Side-chain swaps in a minibinder against Spiroplasma RimM

The target is the 16S rRNA processing protein RimM from Spiroplasma.

Target sequence: MKDLLKIFKINKPHAIKGEVKATLLINIKDVEQLVNKVMFLQLPLLYQPVTLIKITLTNHSYILKFKEFNNINEVLAFKECYLLCQKADLELATVISQEDLTNFKVFYQDVVIGTLSHQFETKAHVVFEIQKTDQTKMMIPYVDEYVEQIDLIQQKVILKKVI

Starting minibinder sequence: MTIEELRKKIASLSKQINSYGLIIAGKPAPGADPYWLKGAANMSRSDLIFPRKFLIAEARRLAKQLKEAEEAAQ

Predicted complex (target, then binder):
Amino acid sequence: MKDLLKIFKINKPHAIKGEVKATLLINIKDVEQLVNKVMFLQLPLLYQPVTLIKITLTNHSYILKFKEFNNINEVLAFKECYLLCQKADLELATVISQEDLTNFKVFYQDVVIGTLSHQFETKAHVVFEIQKTDQTKMMIPYVDEYVEQIDLIQQKVILKKVI
Amino acid sequence: MTIEELRKKIASLSKQINSYGLIIAGKPAPGADPYWLKGAANMSRSDLIFPRKFLIAEARRLAKQLKEAEEAAQ
């Protein structure tokens, strides 16, 4: 079964023509690959299908334009909601080119459990060494079973599973 | 989530799953949210199959949570 992955958090409307300011939640090679992909806004009671037609990077955030919405009133309800995309539609960046992950906060079930202290390459995959808040260490393989996402802007590693 | 919030969310997901099923089958989806229809109109029928499966899985997960919450309240 294909998974829907949270790719942006919508922060607030931008300007008056239906644009929104958003924070990127994934490590992706090129954000332009997201244009015209099948996407959904996760609203409180509805998964709203949307088509992303424009992405503009500003400082540390993005401005998004959807095909379906053309004025600020249509996007007011999207504040603090997540934009989802099928994981299979994405070319994610590999962690190997991201050597500067040291000291990222590591989250499990929305709680900080430690920081990333080292990363190692093996023949099969990258392994994260996590210094937990209880002063113990945990080794997590960088594979889909264990790692949900890496956020380079907010400096977070989000885990699905722990050992 | 409270028991009432879980019931409301599951009911909403069930309605959406039905709307996806109707559109995939080439039928009208009366009562669907107008903005939902506007977004879905930009997608092929095959593009809607996976989102429908995703919603079914989420509804099952919430149904399990509701059962656990109802048992804990007794």

All structures and effects on binding here are computational judgments of a modelled interface, not measurements.

In round 1, with the binder swap Lys8 to Ala in place, predicted binding is weaker than for the starting design, which remains the parent sequence. Lys8, in the first helix, rests against target Leu45, and alanine may be too short to cover that leucine. The variant cannot be placed reliably on the target, so its contacts are unknown.

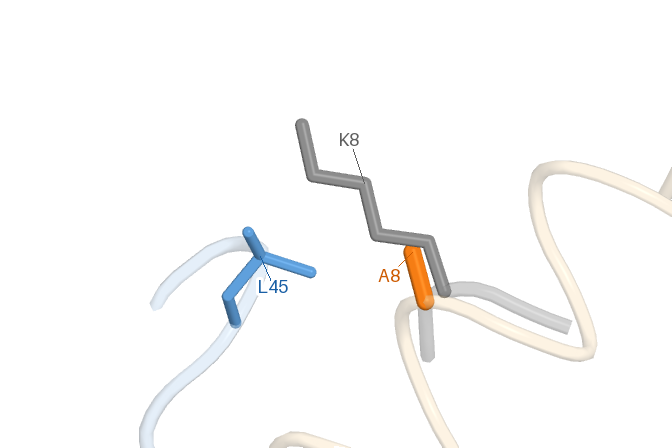
Binder Lys8 to Ala, with the old side chain in gray, the new one in orange and target Leu45 in blue. Throughout, dashed lines are the polar contacts of just the one model drawn; the description keeps to bonds found in a majority of the models.

In round 2, the Asp47 to Leu variant is set against the parent sequence, and its computed binding is inferior. Asp47, in the binder's third helix, lies against target Val38. Leucine would seem a natural partner for valine, but the variant has no dependable bound structure, and the contacts do not explain the loss.

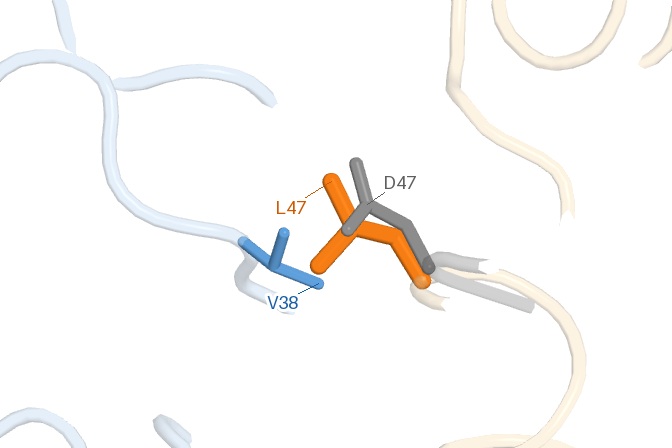
Asp47 to Leu near target Val38, with the variant overlaid on the parent's pose.

In round 3, Lys9 to Ile together with Ala40 to Val pushes predicted binding sharply upward. Binder Lys9 donates a hydrogen bond to the backbone of target Pro44, whereas Ile9 sits against target Leu45. Position 40, in the binder's second helix, only grazes target Pro49 before and after, and binder Asp33 loses contact with target Leu46. Nonpolar cover for Leu45 is a plausible source of the gain, although neither swap is tested alone. Both enter the parent sequence.

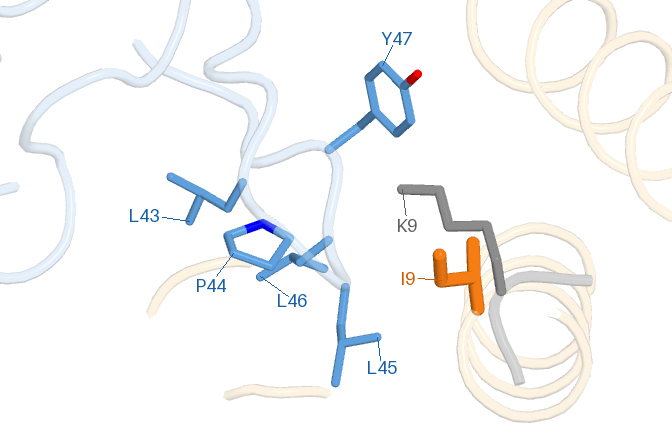
Lys9 to Ile beside the target stretch from Leu43 to Tyr47.

Round 4 combines Tyr35 to Gly with Phe50 to Val; relative to the parent sequence, modelled binding is essentially unchanged. Binder position 35 keeps its backbone hydrogen bond to target Gln48 but loses the tyrosine's contacts with target Phe69 and Glu74. Binder Phe50 reaches target Lys2, Leu4 and Gln86, while valine reaches only Gln86. There may be compensation elsewhere: binder Asp33 regains target Leu46, and binder Lys38 trades a hydrogen bond to the backbone of target Glu68 for a salt bridge with Glu74. Neither swap is kept.

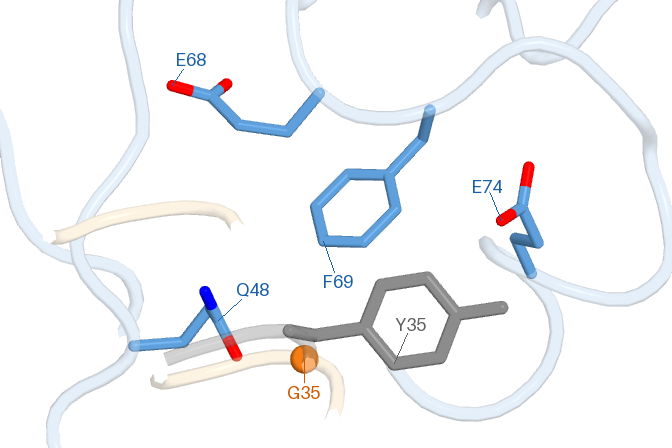
Tyr35 to Gly with target Gln48, Glu68, Phe69 and Glu74.

In round 5, Tyr20 to Arg and Glu58 to Phe, when placed in the parent sequence, shift predicted binding very unfavorably. Binder Tyr20 only brushes target Phe40 and Pro49, as binder Glu58 does target Tyr47. Such light contacts do not account for so large a loss, and the variant has no reliable placement to examine. The pair is discarded.

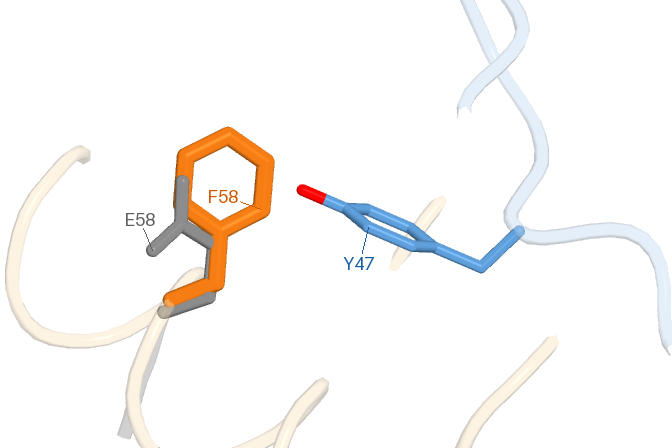
Glu58 to Phe near target Tyr47, with the variant superimposed on the parent's pose.

In round 6, with Asp47 to Leu in place, now alongside Ile9 and Val40, binding is predicted to be much weaker than for the parent sequence. The aspartate still adjoins target Val38, and the leucine variant again has an uncertain binding geometry that leaves the cause open. The binder keeps Asp47.

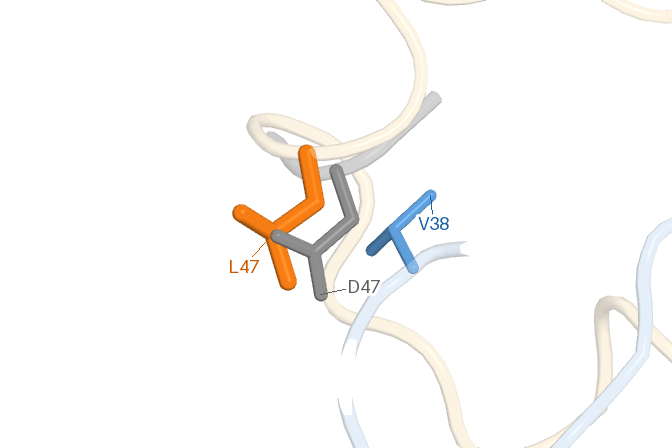
Asp47 to Leu beside target Val38.

In round 7, the Lys8 to Ala variant is set against the current parent sequence, and its modelled binding proves inferior. Binder Lys8 leans on target Leu45, which alanine scarcely reaches. This suggests that the hydrocarbon portion of lysine provides useful packing in this background, and the lysine stays.

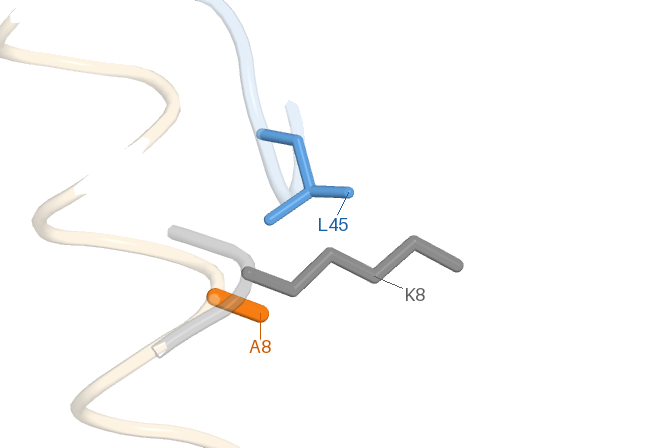
Lys8 to Ala next to target Leu45.

In round 8, Tyr20 to Ile with Trp36 to Lys pushes computed binding steeply downward. Binder Tyr20 is marginal to the interface, but Trp36, in the second helix, covers target Pro49 and makes a backbone hydrogen bond to target Gln48. A flexible, charged lysine is probably a poor substitute for a broad ring against proline. The variant's placement is unresolved, however, and the swaps cannot be judged separately. Both are dropped.

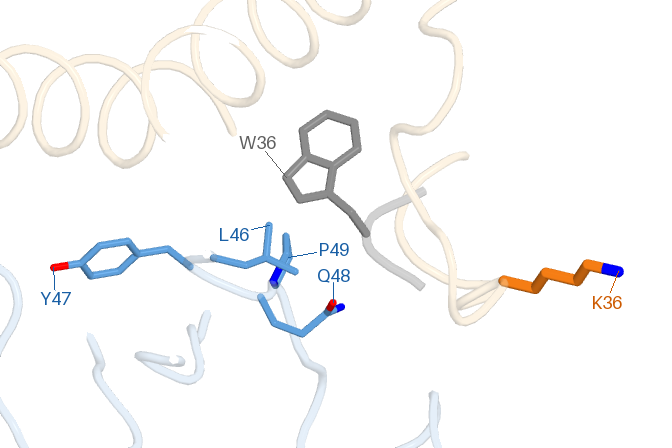
Trp36 to Lys along target Leu46 to Pro49, with the variant overlaid on the parent's pose.

Round 9 tests Phe50 to Gln; relative to the parent sequence, predicted binding deteriorates. The phenylalanine, in the binder's third helix, spans target Lys2, Leu4 and Gln86, while glutamine retains only a faint contact with Gln86. A polar amide appears less suited than a ring to the surface around Leu4, and Phe50 is retained.

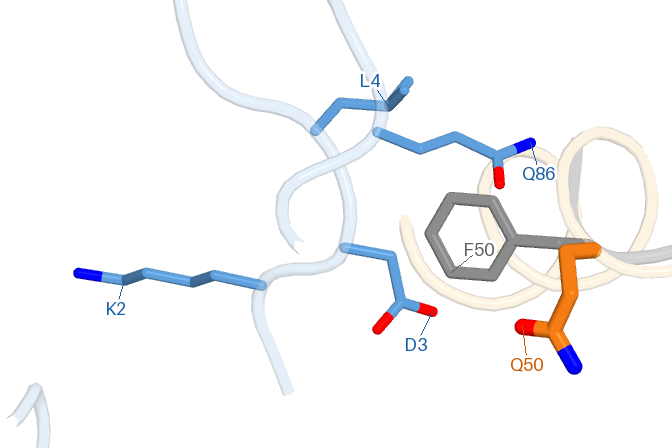
Phe50 to Gln with target Lys2, Asp3, Leu4 and Gln86.

In round 10, Lys8 to Tyr and Asp47 to Pro, when placed in the parent sequence, cause a large unfavorable shift in expected binding. The original residues contact target Leu45 and Val38, respectively, and no trustworthy complex emerges for their replacements. Proline lacks a backbone amide hydrogen and may disturb the third helix, although the tyrosine could also contribute. Neither is adopted.

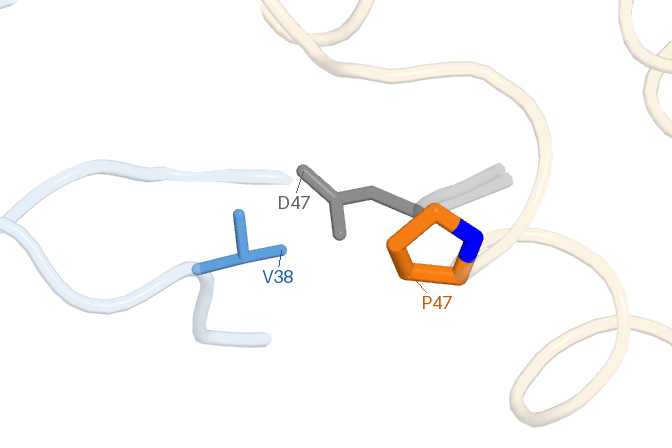
Asp47 to Pro beside target Val38.

In round 11, with Ile9 to Met and Phe54 to Leu in place, predicted binding is far weaker than for the parent sequence. Binder Ile9 meets target Leu45, and binder Phe54 lies against target Leu4 and Tyr47. Both replacements are hydrophobic, yet the variant finds no well-defined position, which suggests that shape matters at one or both sites. The parent sequence stands.

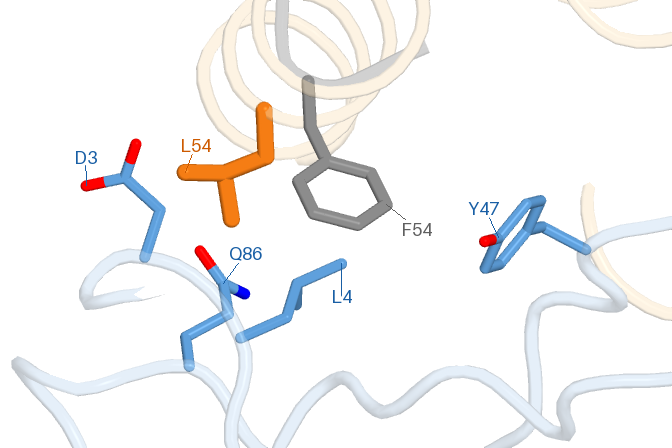
Phe54 to Leu with target Asp3, Leu4, Tyr47 and Gln86.

In round 12, the Pro51 to Gln variant is set against the parent sequence, and its computed binding is superior. Both residues contact target Phe40, but with glutamine present, binder Asp47 gains a hydrogen bond to target Gln86. Removing a proline from the third helix may let that segment settle more favorably against the target. Gln51 joins the parent sequence.

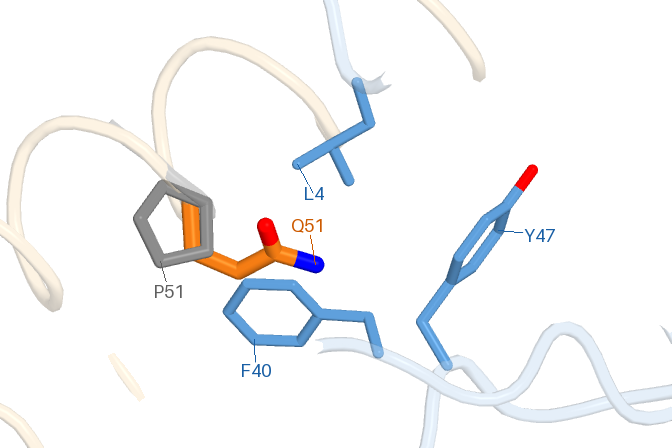
Pro51 to Gln with target Leu4, Phe40 and Tyr47.

In round 13, Ser12 to Phe with Trp36 to Phe pushes predicted binding far downward. Binder Phe12 still touches target Leu45 but cannot make serine's hydrogen bond to its backbone. Binder Phe36 keeps target Pro49 while losing Leu46 and the backbone hydrogen bond to Gln48. Binder Gln16 also loses its bond to the target Leu45 backbone and its contact with Leu46. The pair seems to loosen a network along this target segment and is set aside.

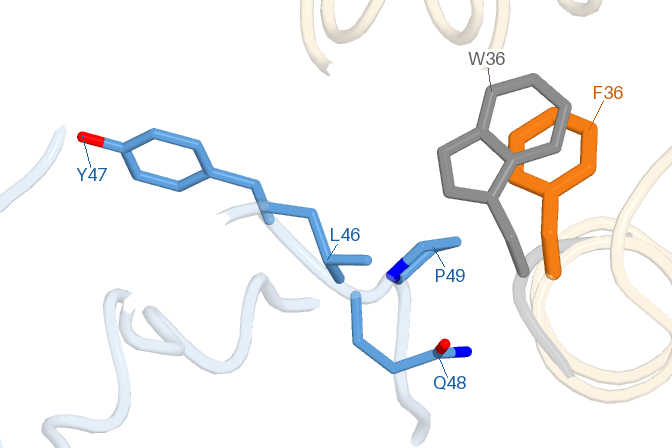
Trp36 to Phe with target Leu46, Tyr47, Gln48 and Pro49.

Round 14 applies Asp47 to Leu in the Gln51 background; relative to the parent sequence, modelled binding improves. The aspartate's hydrogen bond to target Gln86 gives way to leucine packing against target Val38, Phe40 and Gln86, a largely nonpolar patch. The same swap is strongly unfavorable in round 6, where the only difference is binder Pro51, so leucine may fit this patch only once the proline is replaced. Leu47 is carried forward.

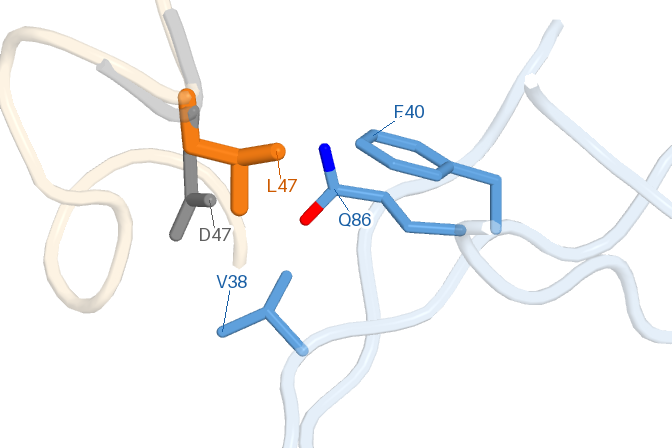
Asp47 to Leu with target Val38, Phe40 and Gln86.

In round 15, Lys8 to Ala and Ile10 to Val, when placed in the parent sequence, leave predicted binding about where it was. Binder Lys8 now only skims target Leu45, as does alanine, and position 10 has no persistent target contact in either form. Lysine may have less to lose here than in rounds 1 and 7, though an offset from Val10 cannot be excluded. Neither swap is retained.

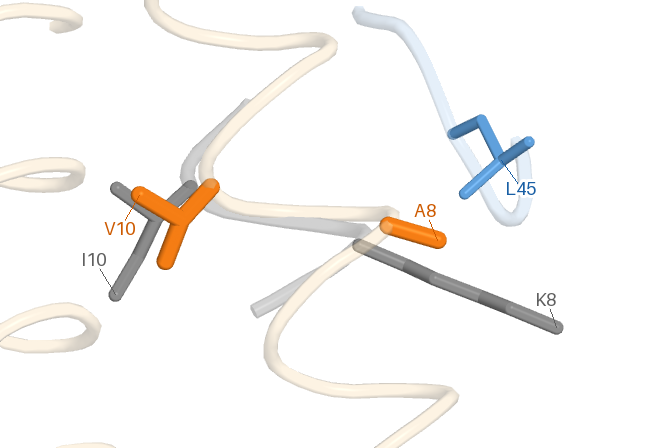
Lys8 to Ala and Ile10 to Val, shown with target Leu45.

In round 16, with Gln51 to Leu in place, computed binding is about the same as for the parent sequence. Either side chain rests on target Phe40. This tolerance supports the idea that the gain in round 12 owes more to losing proline than to gaining an amide. The binder keeps Gln51.

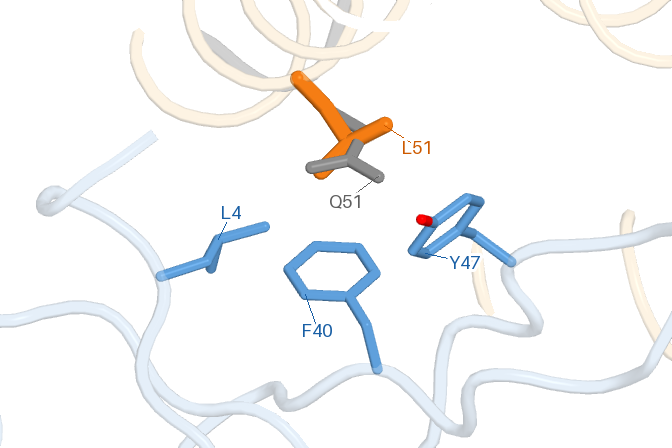
Gln51 to Leu with target Leu4, Phe40 and Tyr47.

In round 17, the Lys64 to Arg variant is set against the parent sequence, and its predicted binding is indistinguishable. The swap conserves positive charge at a third-helix site where neither residue steadily engages the target. Binder Ile9 loses contact with target Leu45 without evident cost, a reason for caution in crediting that contact for round 3. Lys64 stays.

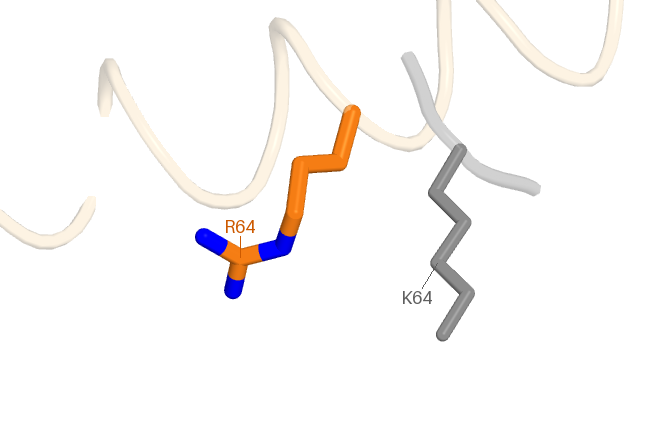
Lys64 to Arg, with no target residue near enough to be drawn.

In round 18, Gln65 to Glu pushes expected binding neither up nor down to any clear degree. Neither residue makes a lasting target contact from this part of the binder's third helix, so the added negative charge presumably has little to act on. The swap is not taken up.

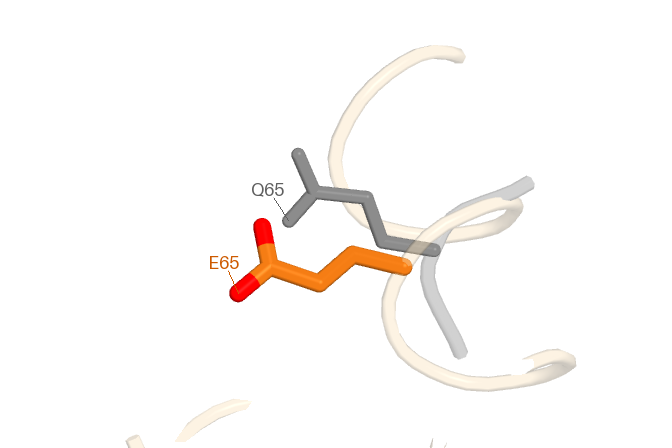
Gln65 to Glu, with no target residue within drawing range.

Round 19 pairs Leu47 to Phe with Gln51 to Leu; relative to the parent sequence, predicted binding deteriorates severely. Binder Leu47 fits against target Val38, Phe40 and Gln86, and binder Gln51 shares Phe40, but the variant cannot be positioned with confidence. Because Leu51 alone is neutral, the likely cause is the bulkier ring at 47, by itself or in combination with Leu51. Both swaps are discarded.

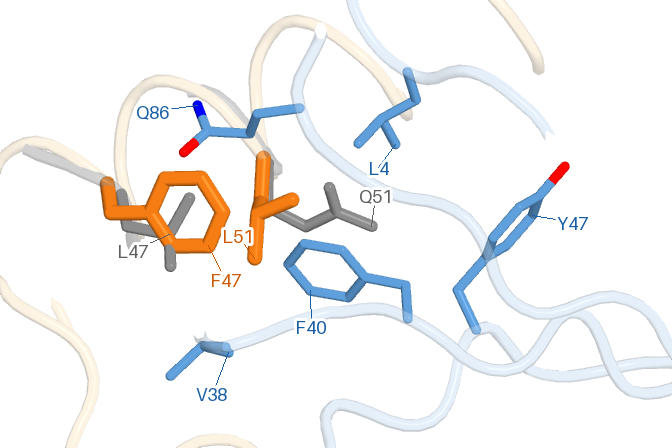
Leu47 to Phe and Gln51 to Leu near target Val38, Phe40 and Gln86, with the variant overlaid on the parent's pose.

The best design overall comes from round 14 and carries Lys9 to Ile, Ala40 to Val, Asp47 to Leu and Pro51 to Gln. Its interface is modelled with confidence, and its predicted binding is far better than that of the starting design.

Final minibinder sequence: MTIEELRKIIASLSKQINSYGLIIAGKPAPGADPYWLKGVANMSRSLLIFQRKFLIAEARRLAKQLKEAEEAAQ

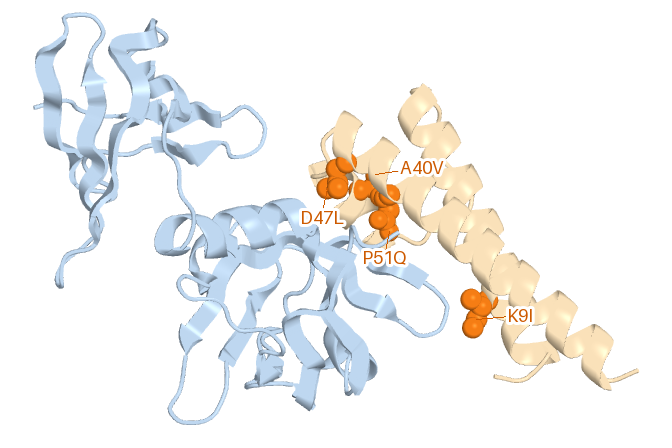
The whole final complex, with the target in pale blue, the binder in pale orange and side chains that differ from the start as orange spheres.

The predictions favor a binder that combines hydrogen bonds with nonpolar cover along target Leu45 to Pro49. In the first helix, small, polar Ser12 bonds to the backbone of target Leu45, Gln16 bonds to that of target Leu45 and Tyr47, and Leu13 lies against the same tyrosine. Branched, nonpolar residues at binder positions 9 and 40 are favored as a pair. In the second helix, Tyr35 and Trp36 bond through their backbones to target Gln48, and the large ring of Trp36 covers target Pro49. The Tyr35 ring appears dispensable in the one pairing tested.

On the third helix, the predictions favor leucine at 47 against target Val38, Phe40 and Gln86, provided that glutamine or leucine replaces proline at binder position 51. They also favor a nonpolar residue at binder position 50, while binder Phe54 supplies a ring against target Leu4 and Tyr47. Conservative swaps at binder positions 64 and 65 make little difference. The changes to avoid are glutamine at 50, leucine at 47 alongside Pro51 and, on the evidence of paired swaps only, proline or phenylalanine at 47, a bulky ring at 12, and replacement of Tyr20, Trp36 or Phe54.